# Reading a nanobody interface on an EVE domain, one edit at a time

The target is an EVE domain from Pseudomonadota, and the binder is a nanobody. Residues are numbered sequentially along each chain.

Target sequence: MTRYWIAVACYEHVRIGREGGFMQVCHGKATPLKRLREGDIVAYYSPTERLGEKSPCQSFTSIGRVAGGEPYQVHMFDEFYPYRRDVVWFDAQVARLDHCWPD

Starting nanobody: QVQLQESGGGLVQPGGSLRLSCAASGSISSATFVGWYRQAPGKQREPVAISFLDIVTTYAEPVKGRFTISRDNAQNKVYLQMNSLKPEDTAVYYCWLFSPEDDGNSWGQGTQVTVSS

The two are predicted to dock like this:
């Protein structure tokens, strides 16, 4: 039985995850990622284009299937050590649209 | 892969309503997304209304409160009810769905909506 999830991230972070084959949620926390199972479907909703900026996106921006493995921690910058989960991102039209409505 | 065909477009005065229909050639029950996009002359195609599993629906800011997406899985149809139409809504409207099982998008050919006095 396929399970479905909605994850929230700004579009900039979604693009980074798509390039790298992974996802992050809730400011890099591990617990939400541990609830996912291989084969689950995750759709990203992006409220904004970039974190902390007034650049509305308000769109679904990616959809993918959770890959095998467990959440793993990485170092991105400074004191930021988010957890990630690998995802096979689909080549969906929603994922290929890089534009969002302007304000 | 299903084939999609839109209907219900036309010429309407500002403040009027139209109901767009999208007929699918096969089952849409496995579609994760169903939606409507539009493309005005000289602009990029943009999302208008997107429904994720009939659980979460998003609307473009200019159409919130005026447009409503729905689907009928038994008849394999998707609808867009458009109320309080404005000249800015003039565009070709496209039906869209995405199914992870087919790893693919399905698009209709579009239906013209023109809002003009």
């Amino acid at each position: 039985m396929t399970r479905y999830w909605i994850a929230v991230a700004c579009y900039e972070h979604v693009r980074i995850g798509r390039e790298g084959g992974f996802m992050q949620v809730c400011h890099g926390k591990a617990t939400p990622l541990k609830r996912l199972r291989e084969g689950d479907i995750v759709a990203y909703y992006s409220p904004t284009e970039r974190l902390g900026e007034k650049s509305p996106c308000q769109s679904f921006t990616s959809i993918g299937r959770v890959a095998g493995g467990e959440p793993y921690q990485v170092h991105m910058f400074d004191e930021f050590y988010p957890y990630r989960r690998d995802v096979v991102w689909f080549d969906a039209q929603v994922a290929r649209l890089d534009h969002c409505w302007p304000d | 892969q299903v084939q999609l065909q839109e209907s219900g477009g036309g010429l309407v005065q500002p403040g009027g309503s139209l109901r767009l229909s999208c007929a699918a050639s096969g089952s849409i029950s496995s579609a994760t997304f169903v939606g409507w996009y539009r493309q005005a002359p000289g602009k990029q195609r943009e999302p208008v209304a997107i429904s994720f599993l009939d659980i979460v629906t998003t609307y473009a800011e200019p159409v919130k409160g005026r447009f409503t997406i729905s689907r009928d899985n038994a008849q394999n149809k998707v609808y867009l009810q458009m109320n309080s139409l404005k000249p800015e809504d003039t565009a070709v409207y496209y039906c869209w769905l995405f199914s992870p099982e087919d790893d693919g998008n399905s698009w209709g050919q579009g239906t013209q909506v023109t809002v003009s006095s």

Everything below, structures and outcomes alike, was computed by a structure prediction model; none of it has been checked at the bench.

## CDR1 and the two ends of CDR3

Round 1 assessed the variant with Phe33 to Leu and Asn105 to Val, and its predicted binding was far weaker than that of the template, here the starting nanobody. Phe33, in the binder's CDR1, had packed on the target's Phe60 and Ile63. Asn105, late in CDR3, had packed on the target's Ala92 and Gln93, and its side chain had hydrogen-bonded to the backbone of Gln93. The model could not place the variant with confidence, so its new contacts are unknown. Leu lacks an aromatic ring and Val cannot make a side-chain hydrogen bond; either loss may have hurt, and the pair doesn't say which. The template stayed as it was.

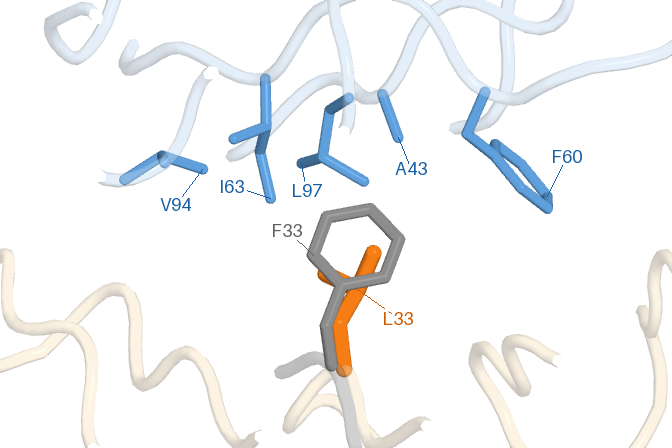
Phe33 to Leu in the binder, with the old side chain in gray, the new one in orange and the target's Ala43, Phe60, Ile63, Val94 and Leu97 in blue. Dashes in these pictures mark polar contacts in a single prediction; a bond that most other predictions lack is treated as absent in the text.

In round 2, the binder with Asn105 to Arg was expected to bind the target far less avidly than the template. This edit stood alone, so the drop belongs to position 105. Asn is small and polar, and it had been hydrogen-bonded to the target's Gln93 backbone. Arg is much longer and charged, which probably suits that spot poorly, though the variant's own pose was too uncertain to show how. Asn105 was kept.

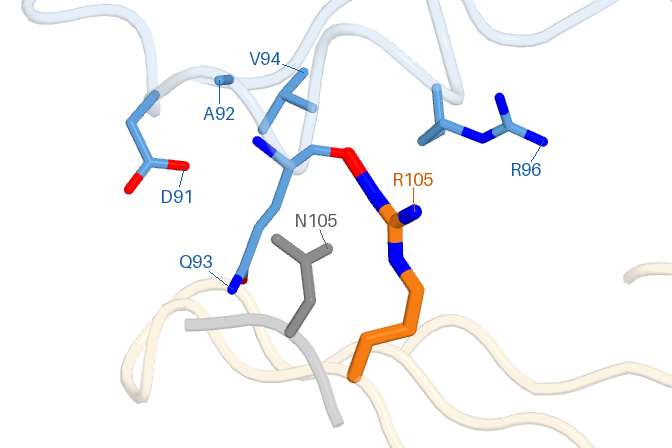
Asn105 to Arg in the binder, beside the target's Asp91, Ala92, Gln93, Val94 and Arg96.

Applied to the template in round 3, Ile50 to Thr plus Trp96 to Arg was predicted to disfavor binding strongly. Ile50, in CDR2, had only grazed the target's Phe60. Trp96, at the start of CDR3, had lain against the target's Gln93 and Val94. Swapping a broad aromatic side chain for a charged one is a plausible cause, but Thr50 came along with it and the two can't be separated. No trustworthy pose came back, and neither edit was carried forward.

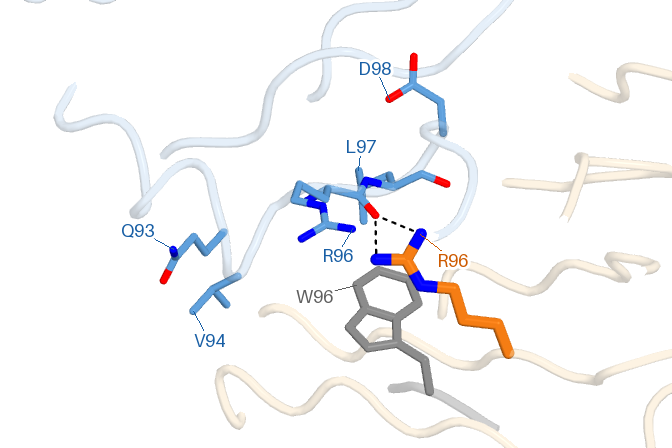
Trp96 to Arg in the binder, with the target's Gln93, Val94, Arg96, Leu97 and Asp98.

Round 4 returned to position 105. Once Asn105 was changed to Met, the binder was predicted to grip the target more loosely than the template did, a plain loss rather than a large one. Met is nonpolar and flexible, so its side chain could not replace the hydrogen bond to the target's Gln93 backbone, which may explain the loss. Its actual contacts could not be read reliably. Asn105 stayed in the template.

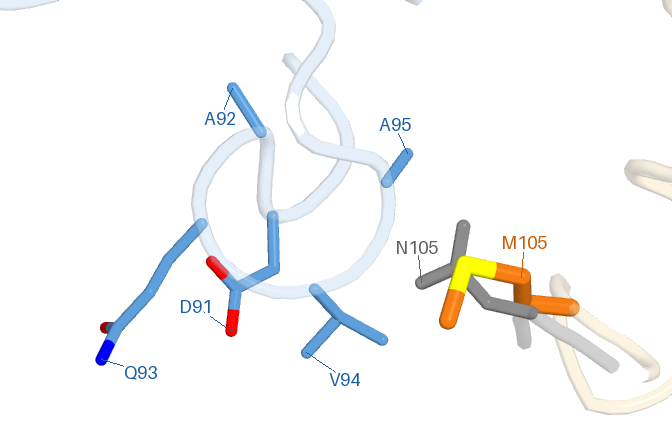
Asn105 to Met in the binder, shown with the target's Asp91, Ala92, Gln93, Val94 and Ala95.

## The CDR2 face and the middle of CDR3

The round 5 variant, Ile50 to Val with Leu53 to Val: keeper, predicted to bind the target better. Both edits trimmed nonpolar CDR2 side chains. Val50 now packed on the target's Phe60, which Ile50 had only grazed, and Val53 kept Leu53's contact with the target's Tyr4. Elsewhere, the binder's Phe33 picked up the target's Val94. The smaller side chains may have let the loop settle more closely, but this round couldn't divide the credit. Both edits went into the template.

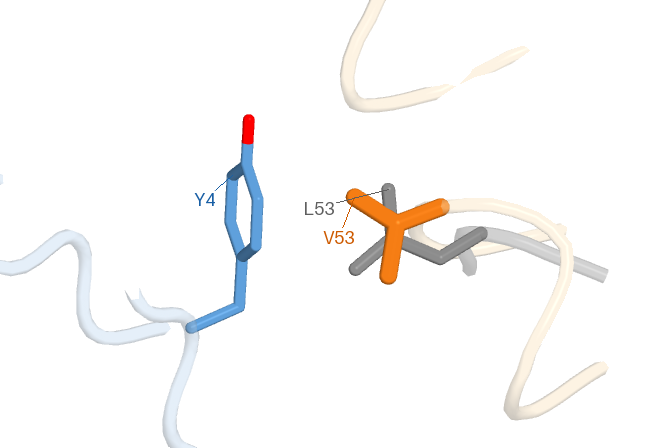
Leu53 to Val in the binder, next to the target's Tyr4.

Round 6 paired Phe52 to Tyr with Phe98 to Leu, and modeling suggested that the binder lost a great deal of affinity for the target. Phe52, in CDR2, had packed on the target's Tyr4, Ile6, Ala43 and Phe60. Phe98, in CDR3, had packed on Ile63, Phe90 and Ala92. One edit added a hydroxyl in a mostly nonpolar patch and the other removed a ring, so either could be to blame. The variant had no dependable pose, and the template was unchanged.

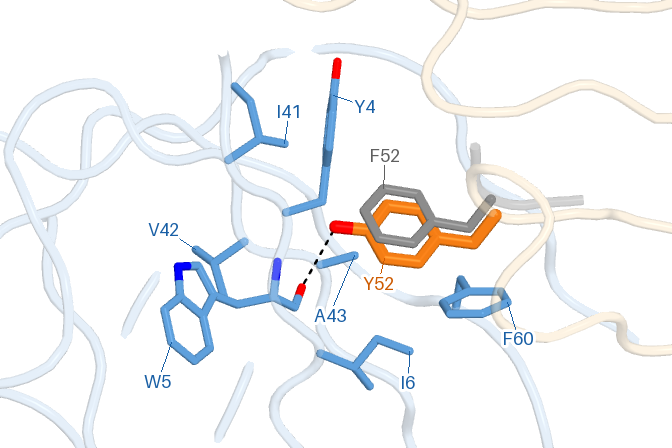
Phe52 to Tyr in the binder, surrounded by the target's Tyr4, Trp5, Ile6, Ile41, Val42, Ala43 and Phe60.

Round 7 tested Phe98 to Leu by itself, and its predicted binding was again far weaker than the template's. That isolates position 98: this edit alone was enough for a large loss, although it leaves Tyr52's share of the previous round open. Leu is nonpolar too, so greasiness was not the issue; the missing aromatic ring is the likelier reason. The new contacts could not be resolved. Phe98 stayed.

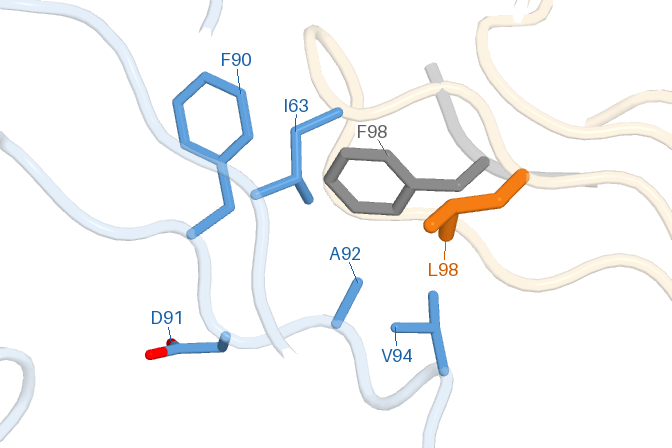
Phe98 to Leu in the binder, with the target's Ile63, Phe90, Asp91, Ala92 and Val94.

In round 8, the binder with Pro100 to Tyr was expected to bind about as avidly as the template. The contacts did change: Pro100, in CDR3, had packed only on the target's Phe90, while Tyr100 reached Tyr4, Ile41, Arg65 and Phe90 and hydrogen-bonded to Thr2. Those added contacts brought no predicted gain, and nothing in them says why. Pro100 remained in the template.

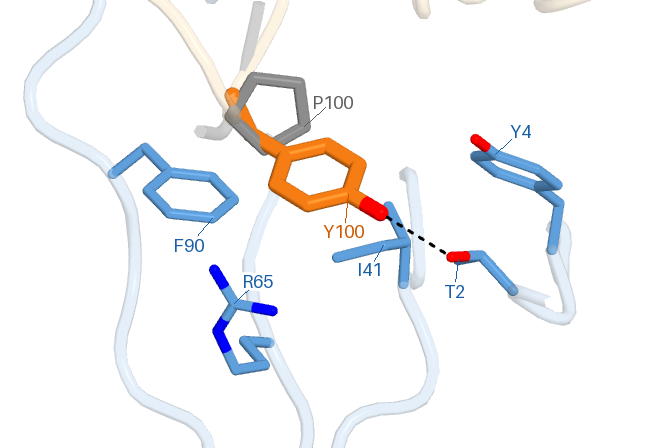
Pro100 to Tyr in the binder, among the target's Thr2, Tyr4, Ile41, Arg65 and Phe90.

Applied to the template in round 9, Val56 to Thr with Phe98 to Met was predicted to disfavor binding strongly. Val56, in CDR2, had packed on the target's Ile6 and Phe60, and Phe98 was still on Ile63, Phe90 and Ala92. Met is flexible and nonpolar but has no ring, so this fits the Leu98 result. Whether Thr56 also hurt can't be told, and the pose was again unreliable. Neither edit was kept.

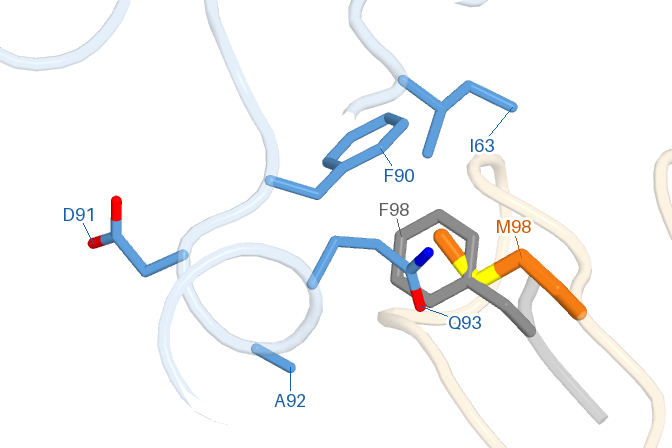
Phe98 to Met in the binder, near the target's Ile63, Phe90, Asp91, Ala92 and Gln93.

Once Thr58 was changed to Ile in round 10, the binder was predicted to grip the target more tightly than the template did. Position 58, in CDR2, packed on the target's Tyr45 and Phe60 both before and after. With the neighbors unchanged, the likely gain is in character: Ile is more hydrophobic than Thr and puts more nonpolar surface against two aromatic residues. Ile58 joined the template.

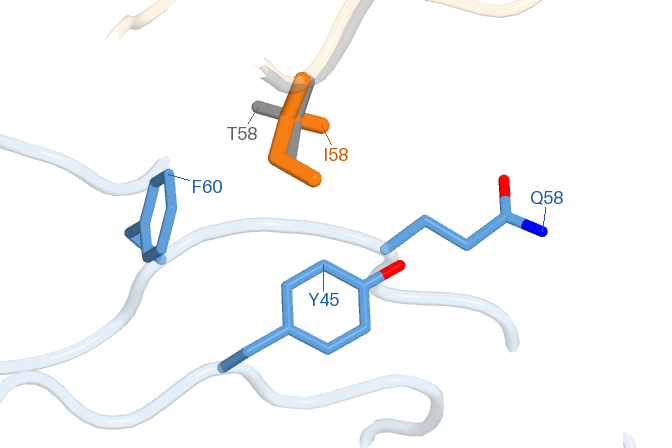
Thr58 to Ile in the binder, against the target's Tyr45, Gln58 and Phe60.

The round 11 variant, Phe33 to Leu with Val53 to Thr: drop, predicted to bind the target far worse. Phe33 had been packing on the target's Phe60, Ile63 and Val94, and Val53 on Tyr4. Leu33 gave up the ring, and Thr53 put a polar group where a nonpolar one had been. Both are reasonable suspects, but the edits came together and no confident placement was available. The template held.

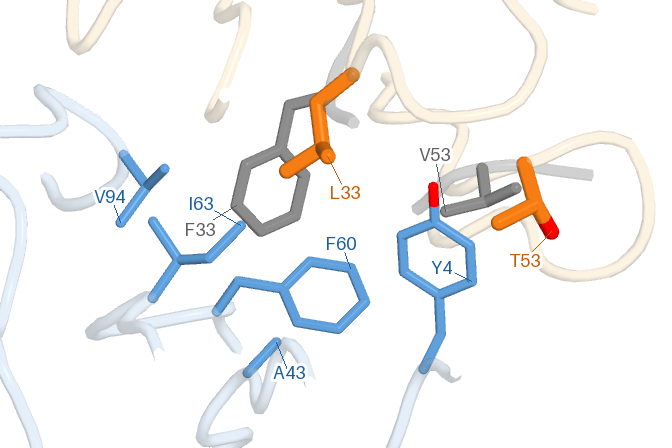
Phe33 to Leu and Val53 to Thr, with the variant laid onto the earlier design's pose beside the target's Tyr4, Ala43, Phe60, Ile63 and Val94.

Round 12 combined Phe52 to Met with Pro100 to Ile, and modeling suggested a large loss of affinity. By now Phe52 was packing on the target's Tyr4, Ile6, Ile41, Ala43 and Phe60, while Pro100 sat on Phe90. Losing the ring at 52 may have mattered most, given how many target residues it touched, but Ile100 was never tried alone. The variant's contacts were not readable, and both residues reverted.

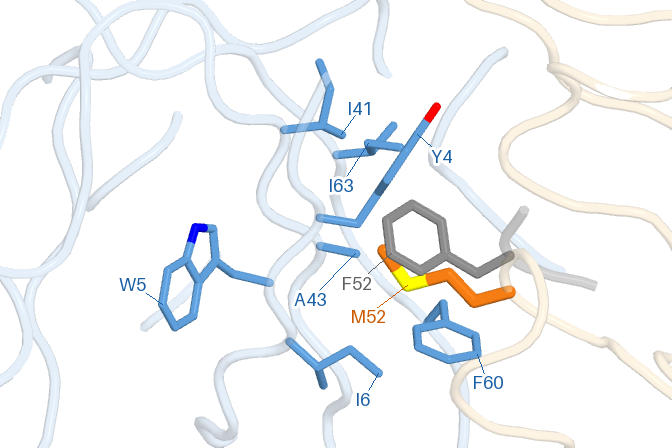
Phe52 to Met in the binder, with the target's Tyr4, Trp5, Ile6, Ile41, Ala43, Phe60 and Ile63.

Round 13 assessed Val50 to Ile, and its predicted binding was weaker than the template's. This put back the residue the starting nanobody had at 50. Ile50 still packed on the target's Phe60, but the binder's Phe52 lost its contact with Ile41. The slightly larger side chain may have crowded its surroundings. The result also suggests that Val50 was contributing to the earlier gain it shared with Val53. Val50 stayed.

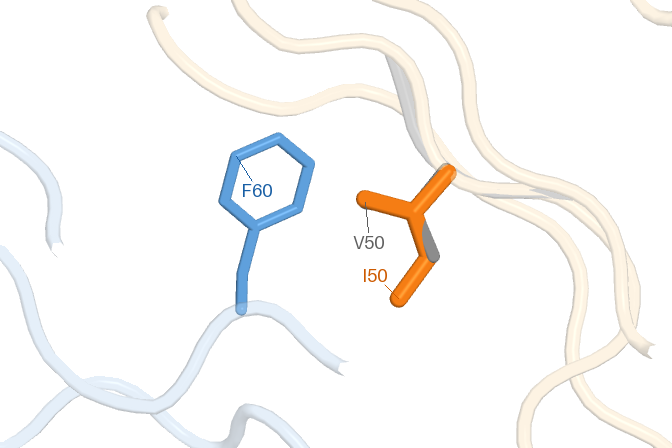
Val50 to Ile in the binder, facing the target's Phe60.

## CDR2 position 56, CDR3 position 100 and their neighbors

In round 14, the binder with Val56 to Lys and Pro100 to Tyr was expected to bind the target more avidly than the template. Lys56 kept Val56's contacts with the target's Ile6 and Phe60 and added Tyr45, perhaps through the nonpolar part of its long chain. Tyr100 packed on Ile41, Arg65 and Phe90, where Pro100 had only Phe90. The whole pose shifted as well: the binder's Phe33 traded Val94 for Leu97, Pro47 traded Arg96 for Trp101, Val50 gained Trp101, and Trp96 let go of Val94. Tyr100 alone had been neutral in an earlier template, so Lys56 or the combination may matter, but Lys56 was not isolated. Both edits were carried forward.

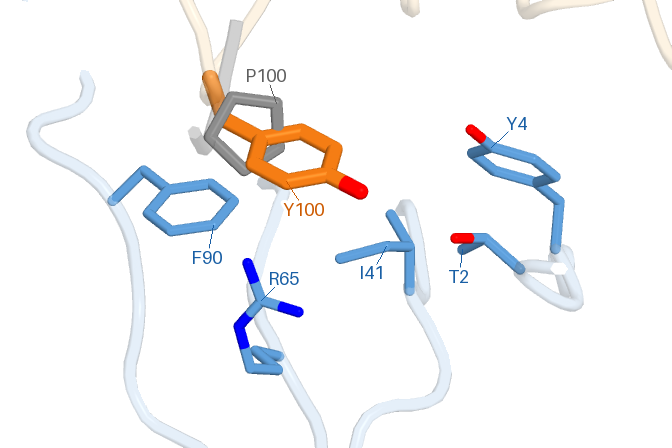
Pro100 to Tyr in the binder, with the target's Thr2, Tyr4, Ile41, Arg65 and Phe90.

Applied to the template in round 15, Ser30 to Pro with Phe33 to Arg was predicted to disfavor binding strongly. Ser30, in CDR1, had hardly met the target's Tyr4, whereas Phe33 was packed on Phe60, Ile63 and Leu97. A charged Arg among those nonpolar residues is the likelier problem, though Pro30 can't be cleared. No reliable pose emerged, and the template was unchanged.

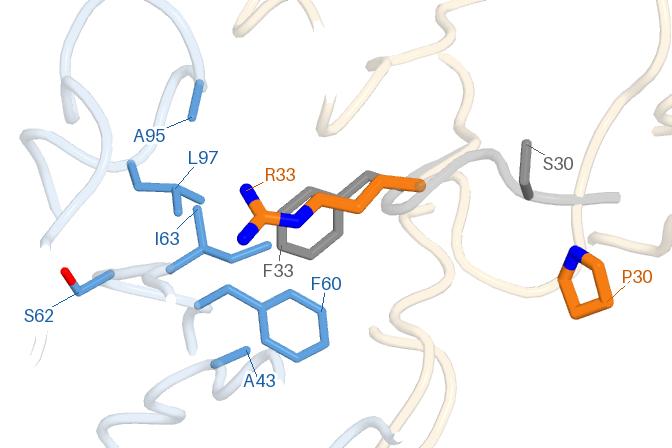
Ser30 to Pro and Phe33 to Arg, with the variant laid onto the earlier design's pose near the target's Ala43, Phe60, Ser62, Ile63, Ala95 and Leu97.

Once Val53 was changed to Ala in round 16, the binder was predicted to grip the target more loosely than the template did. Ala53 still touched the target's Tyr4, but it is smaller and probably covered less of it. The binder's Phe98 also lost its contact with Val94. Val53 was retained.

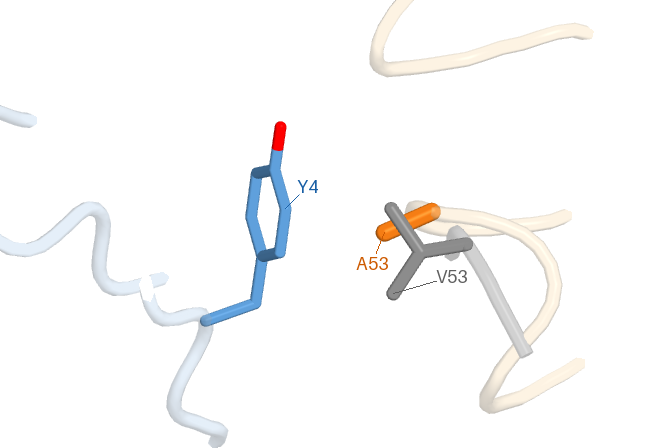
Val53 to Ala in the binder, against the target's Tyr4.

The round 17 variant, Tyr100 to Arg: drop, predicted to bind the target far worse. Tyr100 had packed on the target's Ile41, Arg65 and Phe90. Arg100 lost all three and had a hydrogen bond to Thr2 instead, while the binder's Trp96 came away from the target's Arg96. Placing a positive charge near the target's own Arg65 was probably unfavorable. Tyr100 stayed.

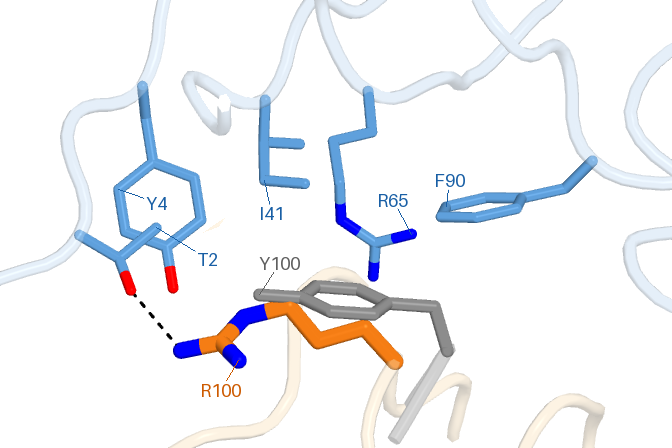
Tyr100 to Arg in the binder, among the target's Thr2, Tyr4, Ile41, Arg65 and Phe90.

Round 18 joined Val50 to Ile with Trp96 to Met, and modeling suggested that the binder lost affinity for the target. Ile50 kept Phe60 but lost Trp101, and Met96 held no steady contact where Trp96 had packed on the target's Arg96. The binder's Ile58 and Ala60 also left Trp101, and Asn105 lost its side-chain hydrogen bond to the backbone of Val94. Ile50 had already been unfavorable alone; Met, without Trp's broad aromatic surface, may have added to the loss. Neither edit was adopted.

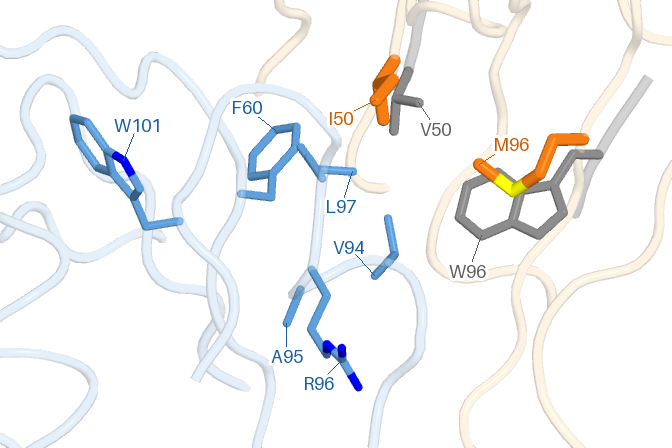
Val50 to Ile and Trp96 to Met in the binder, with the target's Phe60, Val94, Ala95, Arg96, Leu97 and Trp101.

Round 19 assessed Phe33 to Ile with Tyr100 to Phe, and predicted binding was far weaker than the template's. Phe33 had packed on the target's Phe60, Ile63 and Leu97, and Tyr100 on Ile41, Arg65 and Phe90. Ile33 lost an aromatic ring, while Phe100 lost only a hydroxyl, so position 33 is the stronger suspect, without proof. The new pose was not dependable, and neither edit was kept.

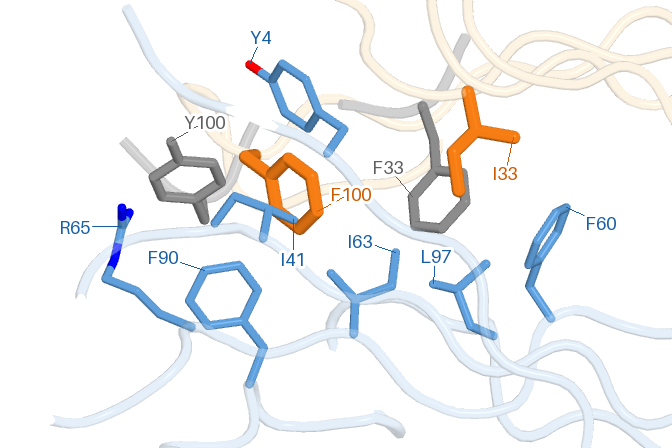
Phe33 to Ile and Tyr100 to Phe in the binder, with the target's Tyr4, Ile41, Phe60, Ile63, Arg65, Phe90 and Leu97.

The overall best was therefore the round 14 design, which carries Val50, Val53, Lys56, Ile58 and Tyr100. It was predicted to bind far better than the starting nanobody, with moderate confidence in its interface.

Final nanobody: QVQLQESGGGLVQPGGSLRLSCAASGSISSATFVGWYRQAPGKQREPVAVSFVDIKTIYAEPVKGRFTISRDNAQNKVYLQMNSLKPEDTAVYYCWLFSYEDDGNSWGQGTQVTVSS

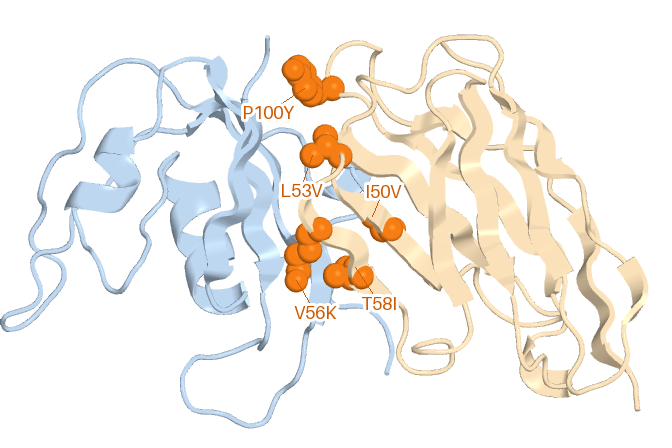
The whole final complex, with the target in pale blue, the binder in pale orange and the side chains that differ from the start as orange spheres.

## What this target wants from a binder

The predictions favor an aromatic, mostly nonpolar binding face. The clearest case is Phe98: Leu alone was enough for a large predicted loss, and Met failed in a pair. Phe33 and Phe52 look similar, since every replacement tried came with a large loss, but always beside a second edit. Trp96 also seems worth keeping, with the same caveat.

In CDR2, compact nonpolar side chains did best. Val50 was favored over Ile, Val53 over Ala, and Ile58 over Thr. Thr at 50 or 53 appeared only in losing pairs, so avoiding it is sensible but not proven. Lys56 is promising alongside Tyr100, though its own effect is untested.

At 100, Tyr can lie across the target's Ile41, Arg65 and Phe90; Arg is best avoided there. At 105, keep Asn, whose side chain can hydrogen-bond to the target's backbone around Gln93 and Val94. Both Arg and Met were unfavorable there on their own.